The surface covered by the binder on this DM2 domain-containing protein is mostly helical, with aromatic and aliphatic side chains lying alongside a loop that carries basic residues. The binder is a nanobody, and each chain is numbered sequentially, not by an antibody scheme. All structures and binding effects described here are predicted, not measured.

Target sequence: MHAPVQPSPELGAVVGNDRLPRSEVISKVWAYIKSNDLQNPENKREILADENLKKVFGKDKVTMFEMNKYISAHVKA

Starting nanobody: QVQLQESGGGLVQAGGSLRLSCAVSGISFSDSVFYWYRQAPGKQRELVAIILNDEFIYYADSAKGRFTISRDNTKNTVYLQMDNLKPEDTAVYYCNAEDEHGDYWGQGTQVTVSS

Here is the predicted structure of the unmutated complex.
Amino acid sequence: MHAPVQPSPELGAVVGNDRLPRSEVISKVWAYIKSNDLQNPENKREILADENLKKVFGKDKVTMFEMNKYISAHVKA
Amino acid sequence: QVQLQESGGGLVQAGGSLRLSCAVSGISFSDSVFYWYRQAPGKQRELVAIILNDEFIYYADSAKGRFTISRDNTKNTVYLQMDNLKPEDTAVYYCNAEDEHGDYWGQGTQVTVSS
């Protein structure tokens, strides 16, 4: 079941403030990462956070799993 | 106990295709990130593809346009479809998973592409 979730204000700067299915939140974050070229060129499984993503992750560099974990912490059913 | 079991490797002629499978148990499949890596003799292991979900997929330049990563959540299985294979694709291919508790590797499956 893909019930909609509410992004936090911090995540909302990346994905908007509307309730969305969690899969759509993840898809929007990935689109943001690609359009801003935020994958670490030295290690493509890592994301180099920009100023917006730092507010979600709480740090400058995360793995793909850590990113998924922090996104999950920034949504509310 | 976490297990990643690769299969589907083998010998194939250049231009041919193979589909690799990685059967996963012992972790939450839906919450994990999956990777395919490969390592040719005498070379460093290199990333081939990443899948988080159907919309979050990355391919290395060597794989773009020829390889397709996918996952089947009902079978807890990750796939790598490899088309138009070349001798330089010869390597041991490894499935890799990342979850909350760790980073897990399969034992690998040999792919050999003859000219």
């Amino acid at each position: 079941m893909h019930a909609p979730v509410q992004p936090s204000p911090e995540l909302g700067a990346v994905v908007g403030n509307d309730r969305l299915p969690r899969s759509e939140v993840i898809s929007k974050v990935w689109a943001y990462i690609k359009s801003n070229d935020l994958q670490n060129p030295e290690n493509k499984r890592e994301i180099l956070a920009d100023e917006n993503l730092k507010k979600v992750f709480g740090k400058d560099k995360v793995t793909m799993f850590e990113m998924n974990k922090y996104i999950s912490a920034h949504v509310k059913a | 106990q976490v297990q990643l079991q690769e299969s589907g490797g083998g010998l194939v002629q250049a231009g041919g295709s193979l589909r690799l499978s990685c059967a996963v148990s012992g972790i939450s499949f839906s919450d994990s990130v999956f990777y395919w890596y490969r390592q040719a003799p005498g070379k460093q292991r290199e990333l081939v593809a990443i899948i988080l979900n159907d919309e979050f997929i990355y391919y290395a330049d060597s794989a773009k346009g020829r390889f397709t990563i996918s996952r089947d959540n009902t079978k807890n299985t990750v796939y790598l479809q490899m088309d138009n294979l070349k001798p330089e694709d010869t390597a041991v291919y490894y499935c890799n998973a990342e979850d909350e508790h760790g980073d897990y590797w399969g034992q690998g499956t040999q792919v050999t592409v003859s000219s």

In the starting model, the binder's CDR2 sets Phe56 against target Ile26, Trp30, Met64 and Met67, and Tyr58 against target Trp30, Gln39 and Lys44. Target Arg45 forms hydrogen bonds with binder Tyr35, Tyr37 and Asn96, and salt bridges with binder Glu98 and Asp103. This nanobody is the first working design, and every substitution below is in the binder.

Glutamate in place of Tyr58, in CDR2, decreases the predicted affinity for the target. The tyrosine lies against target Trp30, Gln39 and Lys44, whereas the variant cannot be placed reliably. A carboxylate might in principle pair with the lysine, but it is probably a poor replacement for a ring beside tryptophan.

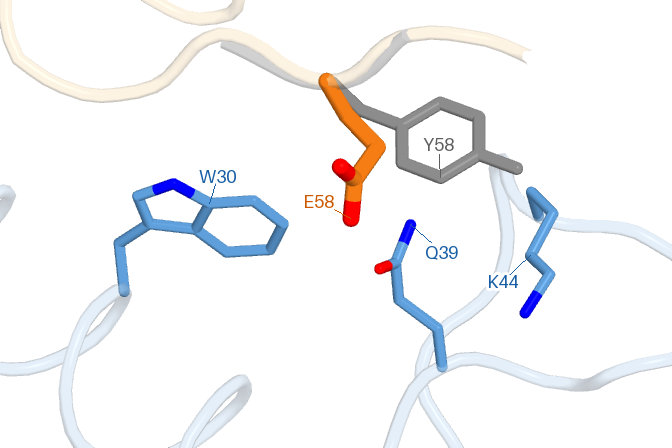
Glutamate (orange) in place of Tyr58 (gray), overlaid on the earlier pose, with target Trp30, Gln39 and Lys44 in blue. Throughout, dashed lines are the polar contacts of just the one model drawn; the description keeps to bonds found in a majority of the models.

Tyrosine in place of Phe56, also in CDR2, is an affinity-reducing change in the modelled complex. The phenylalanine sits among target Ile26, Trp30, Met64 and Met67. The variant has no dependable pose, so it is only an inference that this nonpolar site leaves the added hydroxyl without room or a partner.

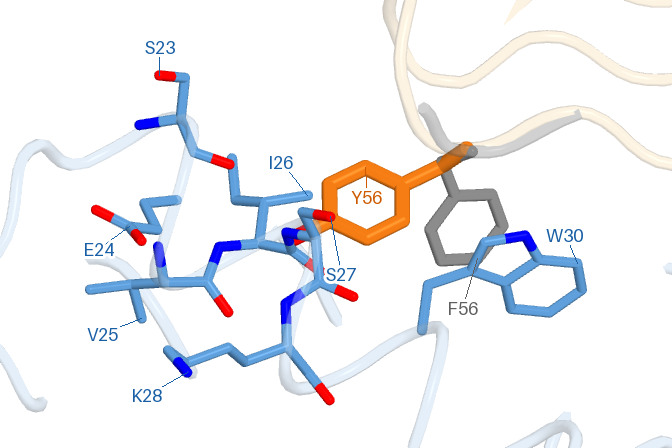
Tyrosine in place of Phe56, overlaid on the earlier pose, near target Ile26, Ser27 and Trp30.

The variant with tyrosine in place of Glu55 in CDR2 and arginine in place of Asp99 in CDR3 looks, by prediction, like a better binder than the working design. Glu55 only grazes the target, while Tyr55 rests on target Ser23 and Ile26. Position 99 stays at the fringe of target Phe65, but neighbouring binder Glu100 gains a salt bridge to target Lys69. Added packing and altered charge could each contribute, and their effects cannot be separated here. Both substitutions enter the working design.

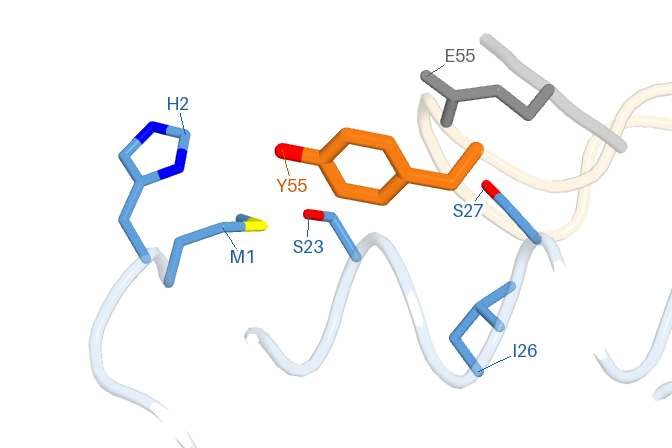
Tyrosine in place of Glu55, with target Ser23, Ile26 and Ser27.

For asparagine in place of Tyr58, predicted binding is lower. Asparagine still touches target Trp30 and makes a hydrogen bond to Gln39, but the packing against Gln39 and Lys44 is gone. The new bond apparently does not repay the loss of the broad ring.

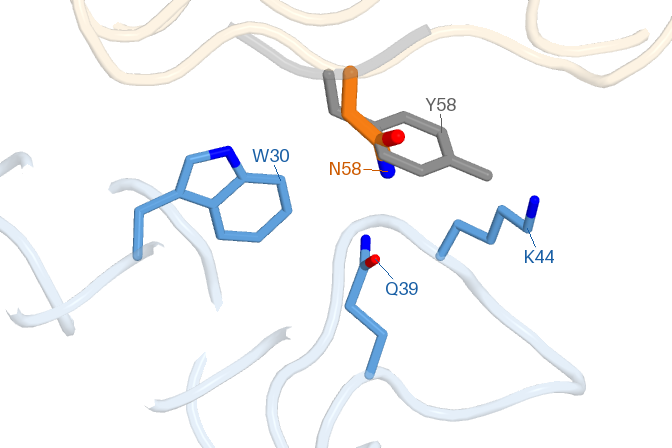
Asparagine in place of Tyr58, with target Trp30, Gln39 and Lys44.

Proline in place of Val33, in CDR1, increases the computed affinity. Both side chains lie against target Met64 and Phe65, so the contacts do not explain the gain. Proline restricts the backbone and may steady the loop while keeping a nonpolar surface. Pro33 is carried forward.

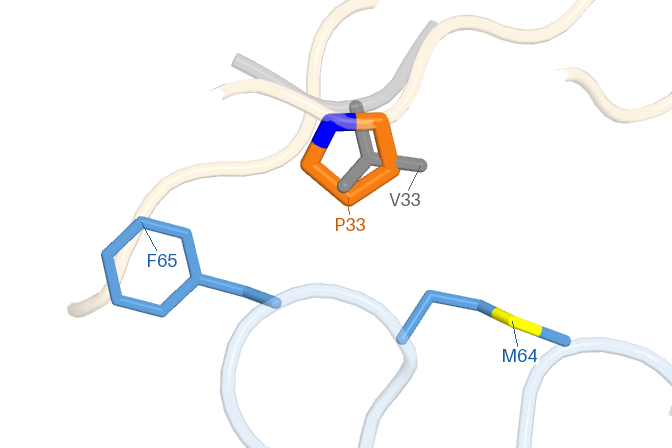
Proline in place of Val33, with target Met64 and Phe65.

Alanine in place of Pro33, together with aspartate in place of Glu100 in CDR3, is predicted to be a strongly affinity-reducing change. Ala33 reaches target Phe65 but no longer Met64. Asp100 forms a salt bridge with target Lys69 but lacks the glutamate's packing against Phe65. CDR2 contacts shift too: binder Phe56 loses target Ile33, binder Ile57 loses its backbone hydrogen bond to target Trp30, and binder Tyr58 trades target Lys44 for Met64 and a hydrogen bond to Gln39. Shorter side chains may cover this surface less well, though neither substitution can be blamed alone.

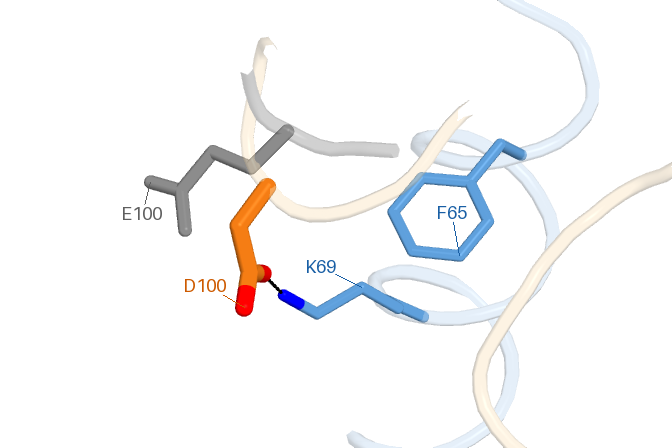
Aspartate in place of Glu100, with target Phe65 and Lys69.

With serine in place of Asn96, in CDR3, the modelled variant looks like a better binder than the working design. The asparagine's hydrogen bond to target Arg45 disappears, and serine makes no lasting contact with the target. Binder Arg99, however, now settles against target Phe65, which suggests that the smaller residue lets CDR3 sit more favorably. Ser96 is kept.

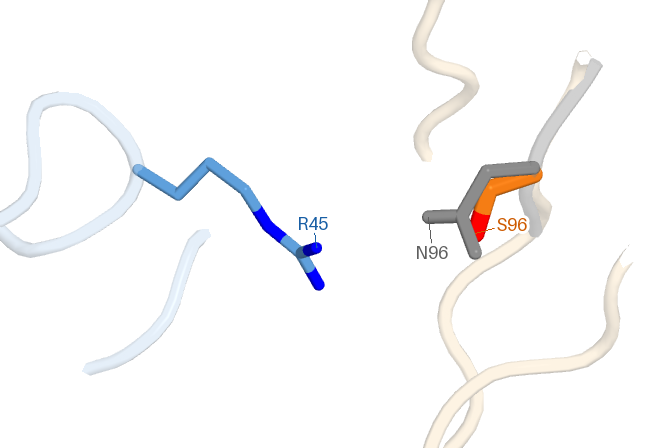
Serine in place of Asn96, with target Arg45.

For tryptophan in place of Glu98, in CDR3, expected binding is much lower. Glutamate pairs with target Arg45, hydrogen-bonds to Thr63 and lies against Phe65. The variant yields no trustworthy pose. A bulky neutral indole cannot supply the salt bridge and may not fit the space.

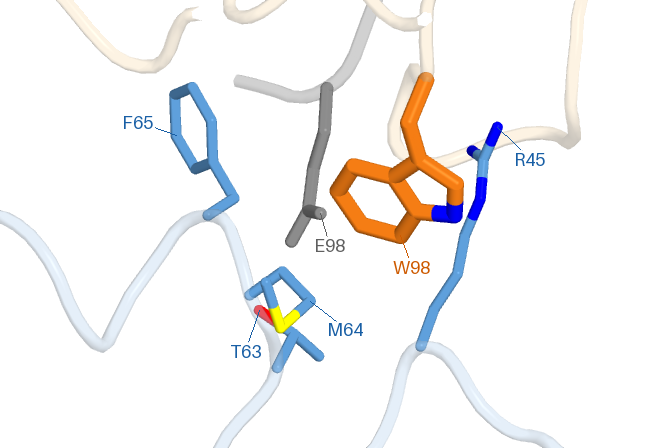
Tryptophan in place of Glu98, with target Arg45, Thr63, Met64 and Phe65.

Methionine in place of Ile57, in CDR2, sharply decreases the predicted affinity. The backbone hydrogen bond to target Trp30 gives way to a glancing contact, and adjacent binder Phe56 loses target Ile33. The β-branched isoleucine may hold this stretch of backbone in shape better than flexible methionine does.

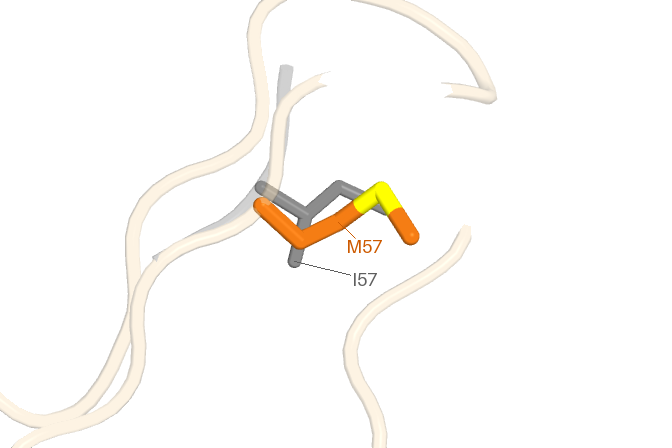
Methionine in place of Ile57, with no target residue near enough to draw.

Valine in place of Tyr58 is a strongly affinity-reducing change in the computed complex. Valine keeps target Trp30 but reaches neither Gln39 nor Lys44. Binder Ile57 also loses its backbone bond to target Trp30, and binder Tyr35 its contact with target Met64, so the small side chain seems to unsettle more than its own site.

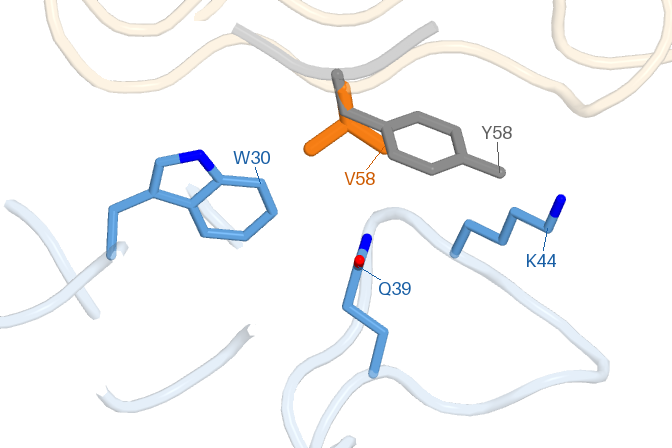
Valine in place of Tyr58, with target Trp30, Gln39 and Lys44.

The variant with methionine in place of Tyr35, in CDR1, is predicted to bind better than the working design. Methionine stays against target Arg45 but gives up the tyrosine's hydrogen bond to it, along with the contact with target Met64. Meanwhile binder Glu98 moves a hydrogen bond from target Thr63 to the backbone of Met64. A slimmer, flexible side chain may allow this rearrangement. Met35 joins the working design.

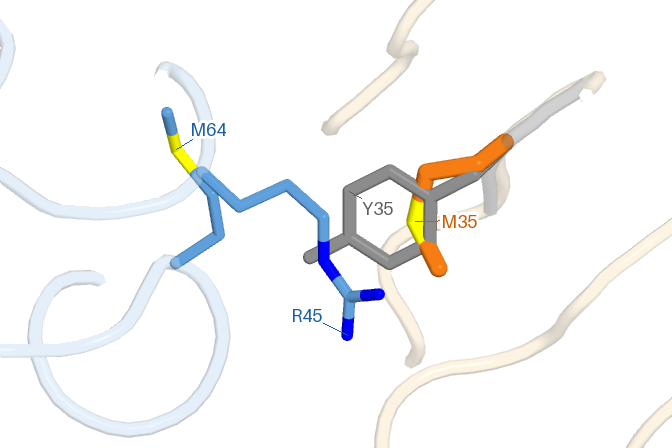
Methionine in place of Tyr35, with target Arg45 and Met64.

For histidine in place of Tyr58 combined with lysine in place of Asp103 in CDR3, predicted binding is much lower. No reliable pose emerges. Histidine offers a smaller, more polar ring to target Trp30, Gln39 and Lys44, while lysine puts a positive charge where aspartate pairs with target Arg45. Either or both could be responsible.

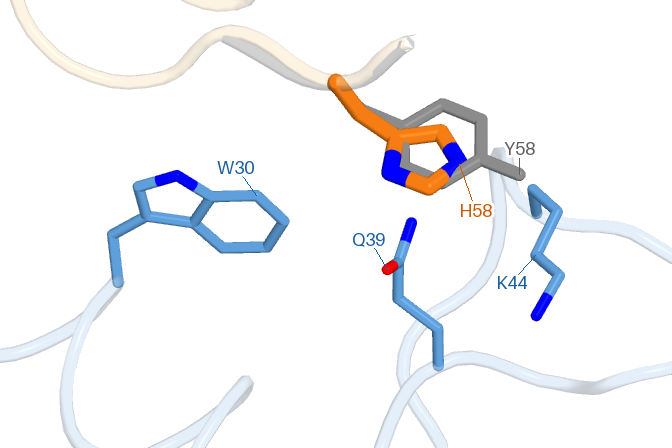
Histidine in place of Tyr58, overlaid on the earlier pose, with target Trp30, Gln39 and Lys44.

Serine in place of Asn53, in CDR2, does not appreciably alter the computed affinity. Both small polar residues merely brush target Ile26, so there is probably little to gain or lose in the exchange. The working design keeps Asn53.

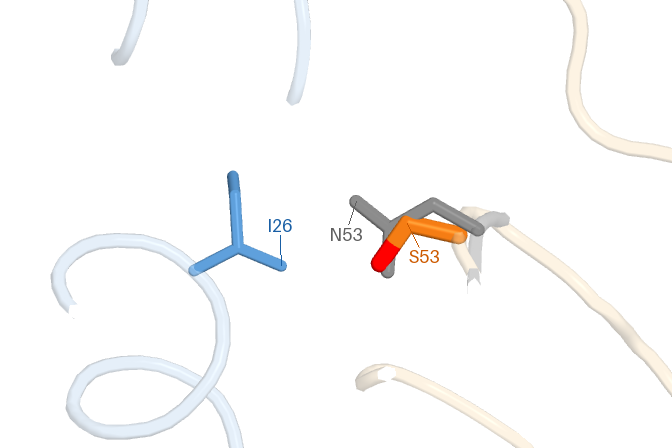
Serine in place of Asn53, with target Ile26.

Histidine in place of Tyr55 is an affinity-reducing change in the model. Tyrosine by now spans target Ser23 and Ser27, a helical turn apart, while histidine touches only Ser27. The longer aromatic side chain appears to cover this helix better.

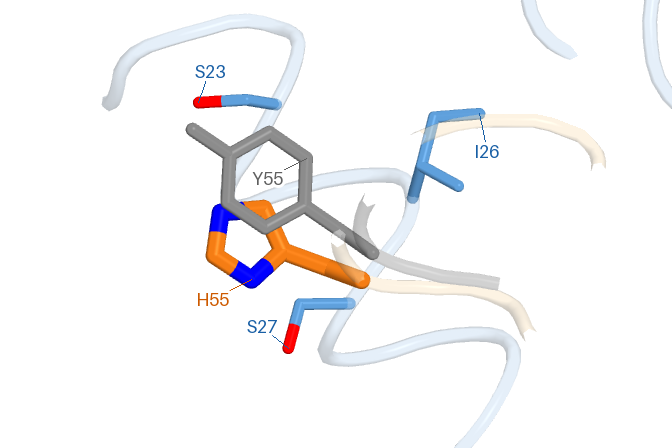
Histidine in place of Tyr55, with target Ser23, Ile26 and Ser27.

With glycine in place of Tyr58, the modelled variant looks like a far worse binder than the working design. No side chain remains to meet target Trp30, Gln39 and Lys44, and the placement of the binder becomes uncertain. Extra backbone freedom may add to the cost of the lost packing.

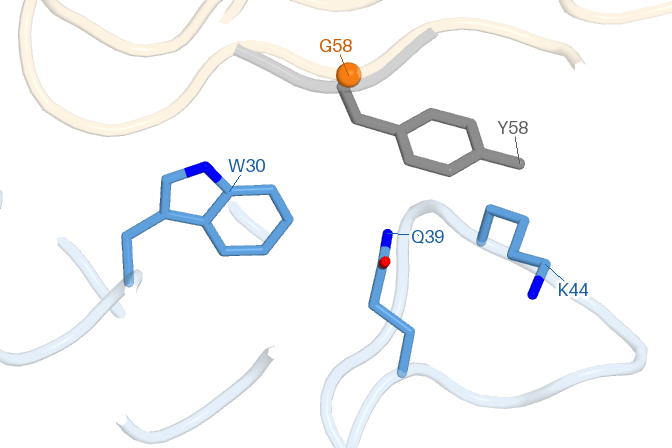
Glycine in place of Tyr58, overlaid on the earlier pose, with target Trp30, Gln39 and Lys44.

For glycine in place of Tyr55 together with proline in place of Tyr58, expected binding is much lower. Gly55 lets go of target Ser23 and Ser27, and Pro58 retains only target Trp30. Between them, binder Phe56 loses target Ile33, Met64 and Met67. Binder Glu98 gains contacts with target Thr63 and Met64, apparently too little to offset what the pair of substitutions costs CDR2.

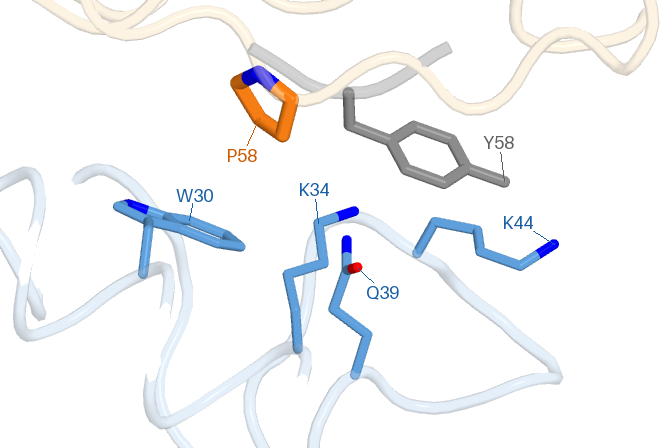
Proline in place of Tyr58, with target Trp30, Lys34, Gln39 and Lys44.

The best design overall is the working design carrying Pro33, Met35, Tyr55, Ser96 and Arg99. It is predicted to bind far better than the starting nanobody, and its interface is modelled with confidence.

Final nanobody: QVQLQESGGGLVQAGGSLRLSCAVSGISFSDSPFMWYRQAPGKQRELVAIILNDYFIYYADSAKGRFTISRDNTKNTVYLQMDNLKPEDTAVYYCSAEREHGDYWGQGTQVTVSS

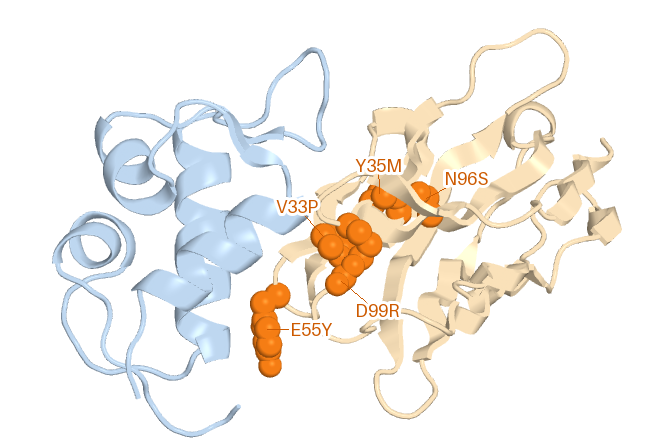
The whole final complex, with the target pale blue, the binder pale orange and the side chains that differ from the start as orange spheres.

The predictions favor a binder with an aromatic CDR2: tyrosine at 55 along target Ser23 and Ser27, phenylalanine at 56 in the nonpolar site around target Trp30 and Met64, and tyrosine at 58 across target Trp30, Gln39 and Lys44. Isoleucine is preferred to methionine at 57, where the backbone bonds to target Trp30. Target Met64 and Phe65 suit proline at binder position 33, and binder Glu98, Arg99 and Glu100 also cover Phe65, with Glu100 reaching target Lys69. Target Arg45 is met by acidic side chains at binder positions 98 and 103 and by framework Tyr37. Not every hydrogen bond to that arginine is needed, since methionine at 35 and serine at 96 are favored without one.

The models argue against small, aliphatic or acidic replacements for binder Tyr58, a hydroxyl on Phe56, histidine at 55 and a bulky neutral ring at 98. Shortening positions 33 and 100 and reversing the charge at 103 also look unfavorable, though that evidence comes only from paired substitutions.